# Side-chain swaps in a nanobody against a metal ABC transporter ATPase

The target is a metal ABC transporter ATPase from Gammaproteobacteria.

Target sequence (possibly a single domain): MKPWQLSVAVLFGRVLRVEVLTLRCCGYKVQVISRAGRVRTLEYAPGRQLWPGLAMLKARLRGCGIRQMLLLQPESHDEIIGRPVLLEPDPGLRITLR

Starting nanobody sequence: EVQLVESGGGLVQPGGSLRLSCAASGFTFSSDIAIHWVRRAPGKGEELVARIEIEDRETYYADSVKGRFTISADISKNTAYLQMNSLRVEDTAVYYCARSDLRYTDYLYYDRATHWGQGTLVTVSS

Structure prediction before any mutation:
């Protein structure tokens, strides 16, 4: 989805939450979860879905009317010695956007 | 009762100007709100045109209107404005004023619109 579409969805109360996935090697992926359960990736630019910096994605989300995001690190457990068969996912960090 | 009433729409030629007004009643403009202009063109979805956050006077504009449209607010008159210059045929739409609260209203923390006006029609045609 494009940022202007997110702005409209926010005004109409259609957004449940925003999740930001930290990809250690590559940047950030922004996922918008609707109240209907659909998951859509927010584009950084046309055809580009990876955001190069946290500060710029926070500013764009703030401009779309998002005041809170969930920052996730789905790869964080890969650095733990003696990796268990199944790890609980990182519950994430709630970040208020000012 | 909270109400938003838009006015100032009409027929204008390309290159012309209009000023839309959004008069609020049932509340006063305060530091914890934002005022939005949203337009709906025939056969198209909604577009956020402009936003002003009353406390900081921070503004946002859609790329399609930057440099041509200016949002403002007069707290003493409890009215927001959209100055539209250099109008184009593609600016033809019903323009809606909306209010959102900037504080937490629940655990979701979004700028969801809480109130909408009825809209004012802008037609740009030669």
């Amino acid at each position: 989805m494009k940022p202007w579409q997110l702005s409209v969805a926010v005004l109409f109360g259609r957004v449940l939450r925003v999740e930001v996935l930290t990809l250690r090697c590559c940047g950030y992926k922004v996922q918008v979860i609707s109240r209907a359960g659909r998951v859509r990736t927010l584009e950084y630019a046309p055809g580009r879905q990876l955001w190069p910096g946290l500060a710029m994605l926070k500013a764009r989300l703030r401009g779309c009317g998002i005041r809170q995001m969930l920052l996730l690190q789905p790869e964080s457990h890969d650095e733990i010695i003696g990796r268990p068969v199944l790890l609980e996912p990182d519950p994430g960090l709630r970040i208020t956007l000012r | 009762e909270v109400q938003l009433v838009e006015s100032g729409g009409g027929l204008v030629q390309p290159g012309g100007s209009l000023r839309l007004s959004c008069a609020a009643s049932g509340f006063t403009f305060s530091s914890d709100i934002a005022i939005h202009w949203v337009r709906r063109a025939p056969g198209k979805g909604e577009e956020l045109v402009a936003r002003i956050e009353i406390e900081d006077r921070e503004t946002y504009y859609a790329d399609s209107v930057k440099g041509r449209f200016t949002i403002s607010a007069d707290i003493s008159k409890n009215t927001a404005y959209l100055q539209m210059n250099s109008l184009r045929v593609e600016d033809t739409a019903v323009y809606y004023c909306a209010r959102s609260d900037l504080r937490y209203t629940d655990y979701l923390y979004y700028d969801r619109a809480t109130h909408w006006g009825q809209g004012t029609l802008v037609t740009v045609s030669s």

All structures and binding outcomes here are computed predictions, not measurements.

## Trial 1: R51Q

Q: The starting nanobody has no reliably modelled position on the target, so its contacts are unknown. What happens when its CDR2 residue R51 (numbering each chain sequentially) becomes glutamine?

A: Predicted affinity falls, and the starting design remains the current lead. The variant cannot be placed reliably either, so no contact explains the drop.

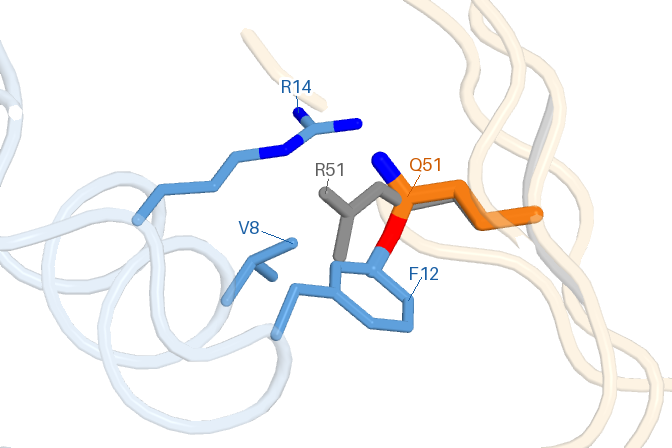
R51Q is shown near target V8, F12 and R14, with the old binder laid onto the new pose, the old side chain gray, the new one orange and target residues blue. Here and below, any dashes link polar atoms that lie close in one sampled model; a bond that most other predictions lack is treated as absent in the text.

## Trial 2: R51Y/Y104L

Q: Binder R51 becomes tyrosine, and Y104 in CDR3 becomes leucine. Neither has known contacts. How does the pair fare?

A: It comes out behind in the prediction and is dropped. The binding arrangement stays uncertain, and neither swap can be blamed alone.

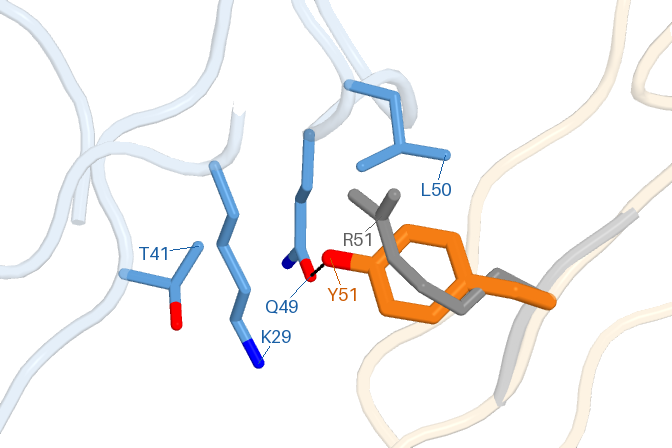
R51Y appears near target K29, T41, Q49 and L50, with the old binder overlaid on the new pose.

## Trial 3: R112L/A113L

Q: Binder R112 and A113, CDR3 neighbours without established partners, both become leucine. What does a more hydrophobic loop do?

A: The change is expected to hurt, so the current lead stays. The added nonpolar surface brings no dependable interface to interpret.

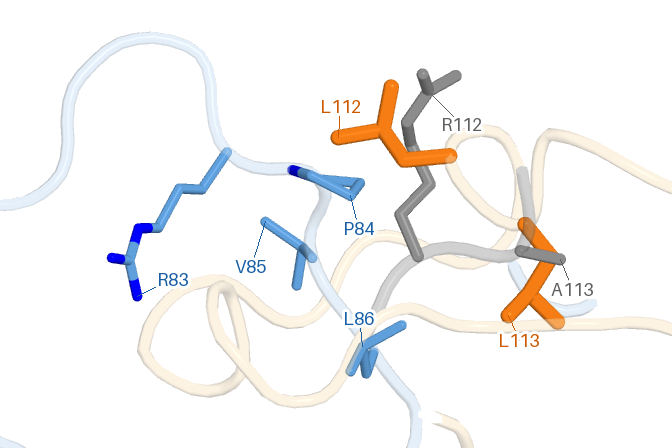
R112L/A113L is shown near target R83, P84, V85 and L86, with the old binder overlaid on the new pose.

## Trial 4: Y109E/R112Q

Q: These swaps make the binder's CDR3 more negative, at positions with no assigned contacts. Which way does the prediction move?

A: Predicted affinity falls, and both swaps are discarded. The nanobody still lacks a credible placement, leaving the cause open.

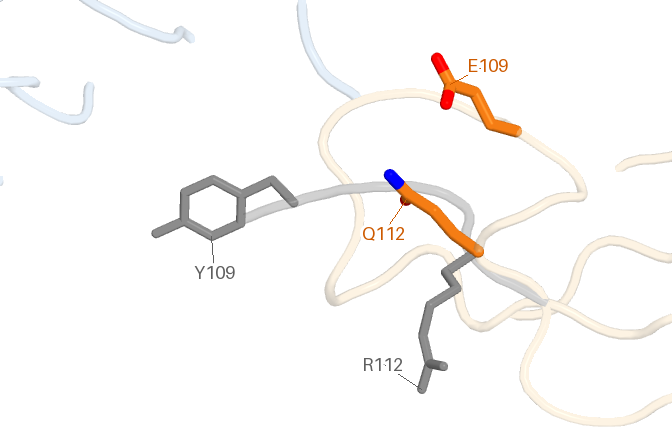
Y109E/R112Q is shown with the old binder overlaid on the new pose and no target residue close enough to draw.

## Trial 5: D111H

Q: Binder D111 in CDR3 also has no known partner. What follows when histidine replaces this acid?

A: The variant comes out far ahead in the prediction and becomes the current lead. The nanobody now has a defined position, with the backbone of H111 hydrogen-bonded to that of target G65. Aspartate has the same backbone groups, so the gain may come from removing a negative charge that is costly to bury there.

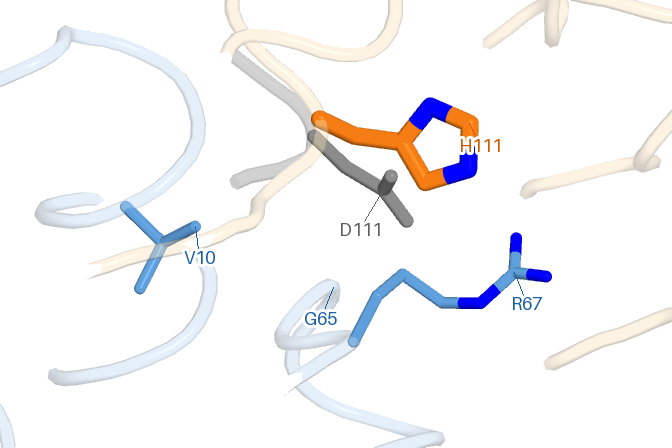
D111H is shown with target V10, G65 and R67.

## Trial 6: Y109D

Q: Binder Y109 in CDR3 makes backbone-to-backbone hydrogen bonds with target R67 and Q68 and rests against R67. How does aspartate do here?

A: Predicted affinity falls sharply, and Y109 stays. The complex can no longer be modelled reliably. An acid might seem to suit target R67, but aspartate is costly to strip of water and poorly suited to extended backbones, which may disrupt the pairing.

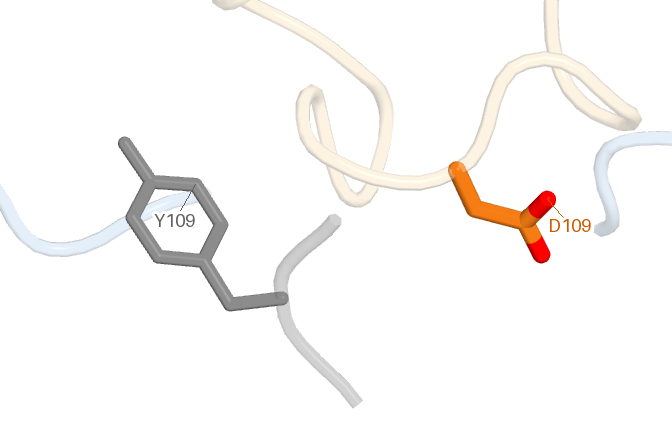
Y109D is shown with the old binder overlaid on the new pose and no target residue within drawing range.

## Trial 7: A113S

Q: Binder A113 in CDR3 nestles against target L11, and their backbones share a hydrogen bond. What does serine's added hydroxyl do?

A: It is expected to hurt and is not kept. S113 has no consistent target contact, and the nanobody shifts. Binder L102 gains a hydrogen bond to target R67, and binder Y107 meets target V15 and I66. However, binder E53, D106 and L108 lose their respective contacts with target R67, R94 and V15. A polar group probably fits poorly beside the target's leucine.

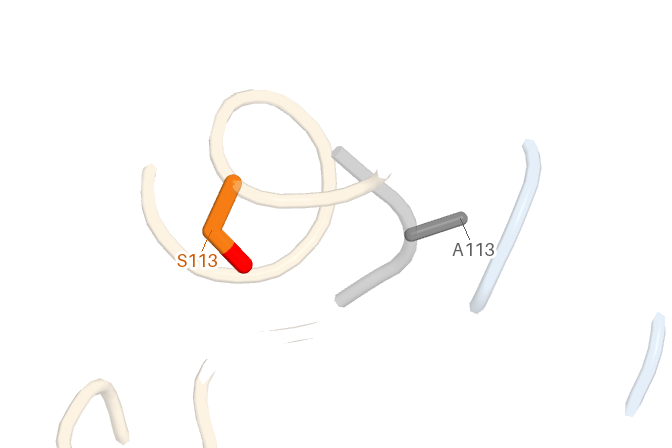
A113S is shown with the old binder overlaid on the new pose and no target residue near enough to include.

## Trial 8: D106E/H111W

Q: In CDR3, binder D106 has a backbone hydrogen bond to target R94, and binder H111 has one with target G65. What comes of enlarging both side chains?

A: Predicted affinity rises, and both swaps enter the current lead. The hydrogen bonds persist, and W111 also lies against target G65. Glycine leaves its backbone exposed, plausibly offering a surface for the broad indole ring, though the effects of the two swaps cannot be separated.

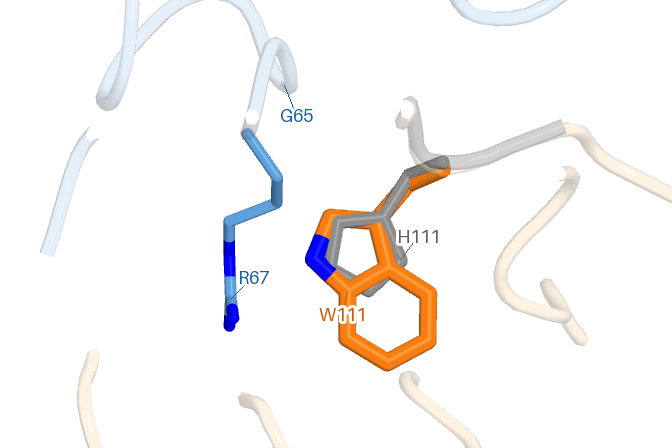
H111W is shown with target G65 and R67.

## Trial 9: S100Y/A113V

Q: Binder S100 in CDR3 only grazes target L11, while binder A113 sits against that leucine and bonds to its backbone. How do bulkier residues fare?

A: They come out far behind in the prediction and are dropped. The nanobody loses its well-defined placement. Crowding around target L11 is a plausible cause, and either swap could be responsible.

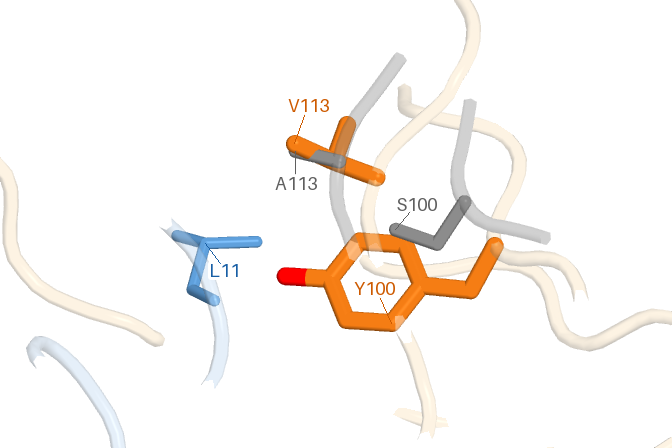
S100Y/A113V is shown with target L11.

## Trial 10: A113N

Q: Binder A113, with its close contact and backbone bond to target L11, now becomes asparagine. What is the result?

A: Predicted affinity falls steeply, so alanine stays. N113 keeps the backbone hydrogen bond but loses the snug fit against target L11. Together with serine's result, this suggests that the site prefers a small, nonpolar side chain.

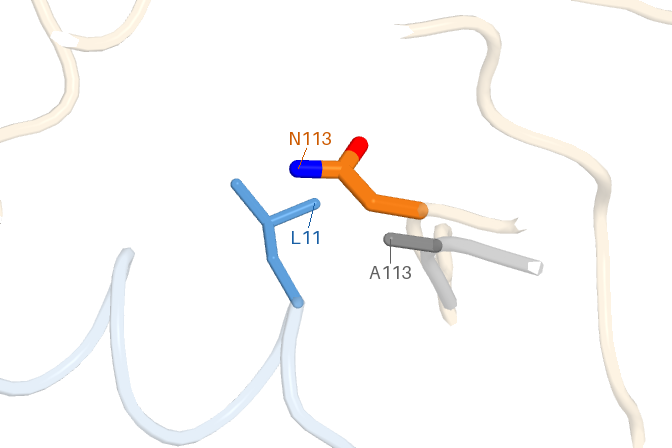
A113N is shown beside target L11.

## Trial 11: Y110R

Q: Binder Y110 in CDR3 leans on target V10. What happens with arginine in its place?

A: The swap is expected to hurt badly and is discarded. No trustworthy binding arrangement remains. Arginine probably covers valine less well than an aromatic ring does, and it brings positive charge toward an arginine-rich part of the target.

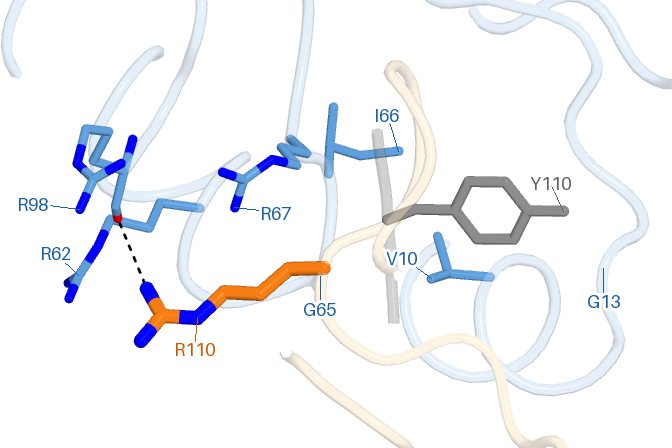
Y110R is shown among target residues including V10, G13, R62, I66 and R67.

## Trial 12: S100I/L102Y

Q: In CDR3, binder S100 brushes target L11, and binder L102 only just reaches target R67. How does the design respond to larger side chains at both?

A: It comes out behind in the prediction, leaving the current lead unchanged. I100 and Y102 do make fuller contact with those same partners. Binder L48 also meets target V8 and L11, and binder Y60 hydrogen-bonds to target R67. But the binder's framework loses E46's contact with target F12 and D63's salt bridge with target R60, and these losses may outweigh the gains.

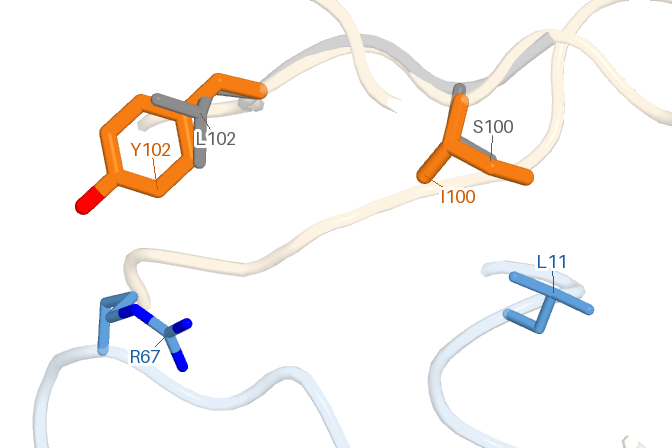
S100I/L102Y is shown with target L11 and R67.

## Trial 13: Y109T

Q: In the current lead, Y109 lies along target R67 and Q68, with a backbone-to-backbone hydrogen bond to R67. What does threonine do?

A: Predicted affinity rises, and Y109T is carried forward. T109 touches both target residues and bonds to the backbone of each. Binder Y107 gains a backbone bond with target L70, and binder L108 reaches target M69. Threonine favors extended strands and lacks the charge of the acids tried here, so it may help the loop align with the target's strand.

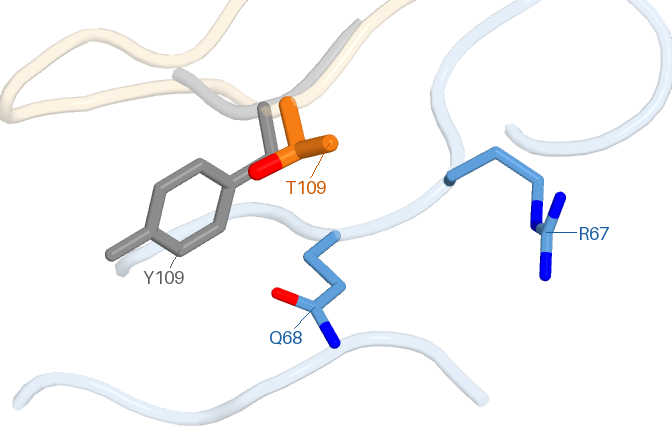
Y109T is shown with target R67 and Q68.

## Trial 14: R51F

Q: Binder R51 in CDR2 now donates hydrogen bonds to the backbone of target R62 and G63. How does phenylalanine compare?

A: It comes out far behind in the prediction, and R51 is retained. The nanobody's position becomes uncertain. A phenyl ring cannot supply those hydrogen bonds, which likely anchor CDR2 at the end of a target helix.

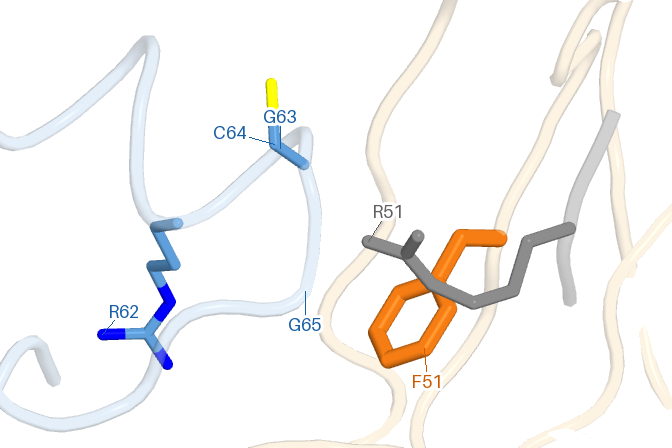
R51F is shown with target R62, G63, C64 and G65.

## Trial 15: D56Y

Q: Binder D56 in CDR2 makes glancing contact with target R62. What is the effect of tyrosine?

A: Predicted affinity is essentially unchanged, and the current lead stands. Y56 merely skims target R98, suggesting a peripheral position where neither side chain contributes much.

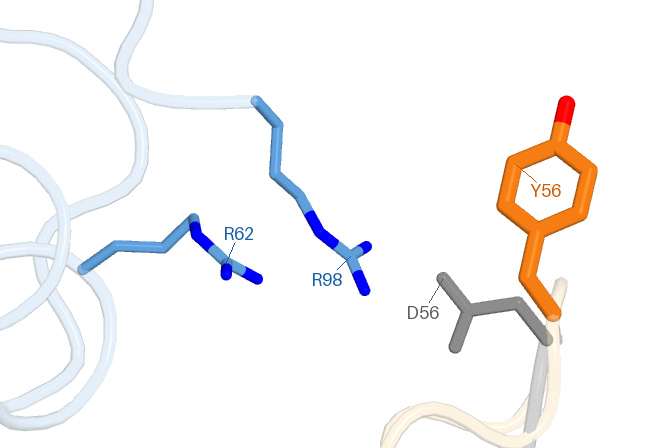
D56Y is shown with target R62 and R98.

## Trial 16: L102I

Q: Binder L102 in CDR3 now presses against target R67. What happens when it becomes its isomer, isoleucine?

A: The variant comes out about level in the prediction and is not adopted. I102 touches target R67 only lightly, and binder E53 loses its salbridge to that residue. Meanwhile, binder R112 gains a hydrogen bond to the backbone of target F12, which may offset the losses.

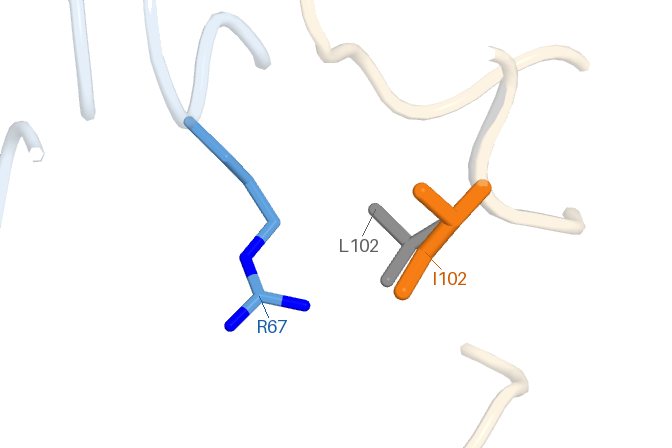
L102I is shown beside target R67.

## Trial 17: D56Y/L108V

Q: Binder D56 grazes target R62, while binder L108 in CDR3 tucks among target V15, R17, I66 and M69. How do tyrosine and valine fare together?

A: The pair is expected to hurt and is not kept. Y56 finds no lasting partner, and V108 retains only target I66. Binder W116 gains contact with target L11, but binder R51 ends up near the like charge of target R67. Since D56Y alone is neutral, the likelier cause is valine's shorter reach across the mostly hydrophobic patch.

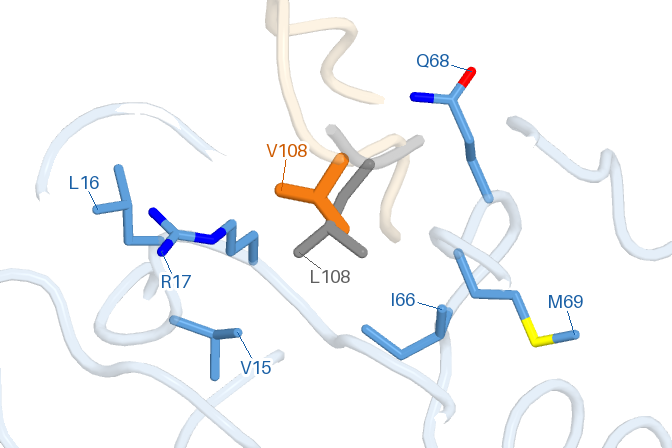
L108V is shown with target V15, L16, R17, I66, Q68 and M69.

## The final design: D106E/Y109T/D111W

The best design overall comes from trial 13, with W111 reached by way of histidine. It comes out far ahead of the start in the prediction, and its interface is modelled with confidence.

Final sequence: EVQLVESGGGLVQPGGSLRLSCAASGFTFSSDIAIHWVRRAPGKGEELVARIEIEDRETYYADSVKGRFTISADISKNTAYLQMNSLRVEDTAVYYCARSDLRYTEYLTYWRATHWGQGTLVTVSS

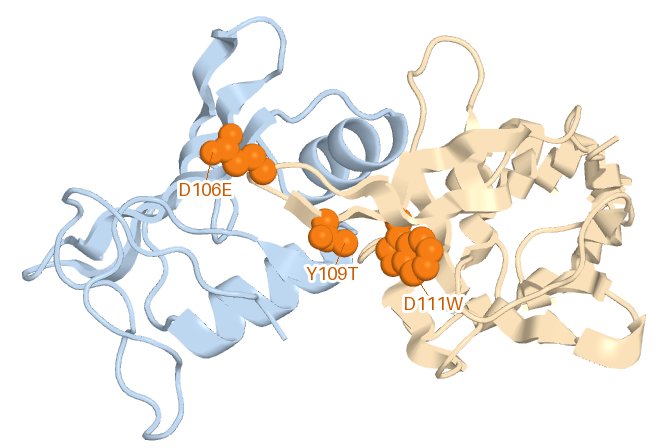
The whole final complex shows the target in pale blue, the binder in pale orange and the side chains changed by D106E/Y109T/D111W as orange spheres.

## What this target wants from a binder

The predictions favor a CDR3 that pairs backbone to backbone with the target: binder Y107 with target L70, T109 with target R67 and Q68, W111 with target G65, and A113 with target L11.

Along this binder loop, they favor leucine's reach at 108, strand-friendly threonine at 109, an aromatic ring at 110 against target V10 and G13, a ring instead of an acid at 111, and small, nonpolar alanine at 113. Tryptophan's advantage over histidine at 111 is seen only alongside D106E.

In CDR2, they favor arginine at 51 as a hydrogen-bond donor to the target's backbone. Around it, binder acids meet target arginines: E53 pairs with target R62 and R67, E58 with target R62, and framework D63 with target R60. Binder Y60 also hydrogen-bonds to target R62, while framework E46 and W116 cover target F12.

The predictions argue against an acid at binder position 109, arginine at 110, phenylalanine at 51, a shorter side chain at 108, and polar residues at 113. Added bulk at 100 or 113 also looks unfavorable, though it is tried only alongside other swaps. Tyrosine at 56 and isoleucine at 102 are each tolerated, with no predicted gain.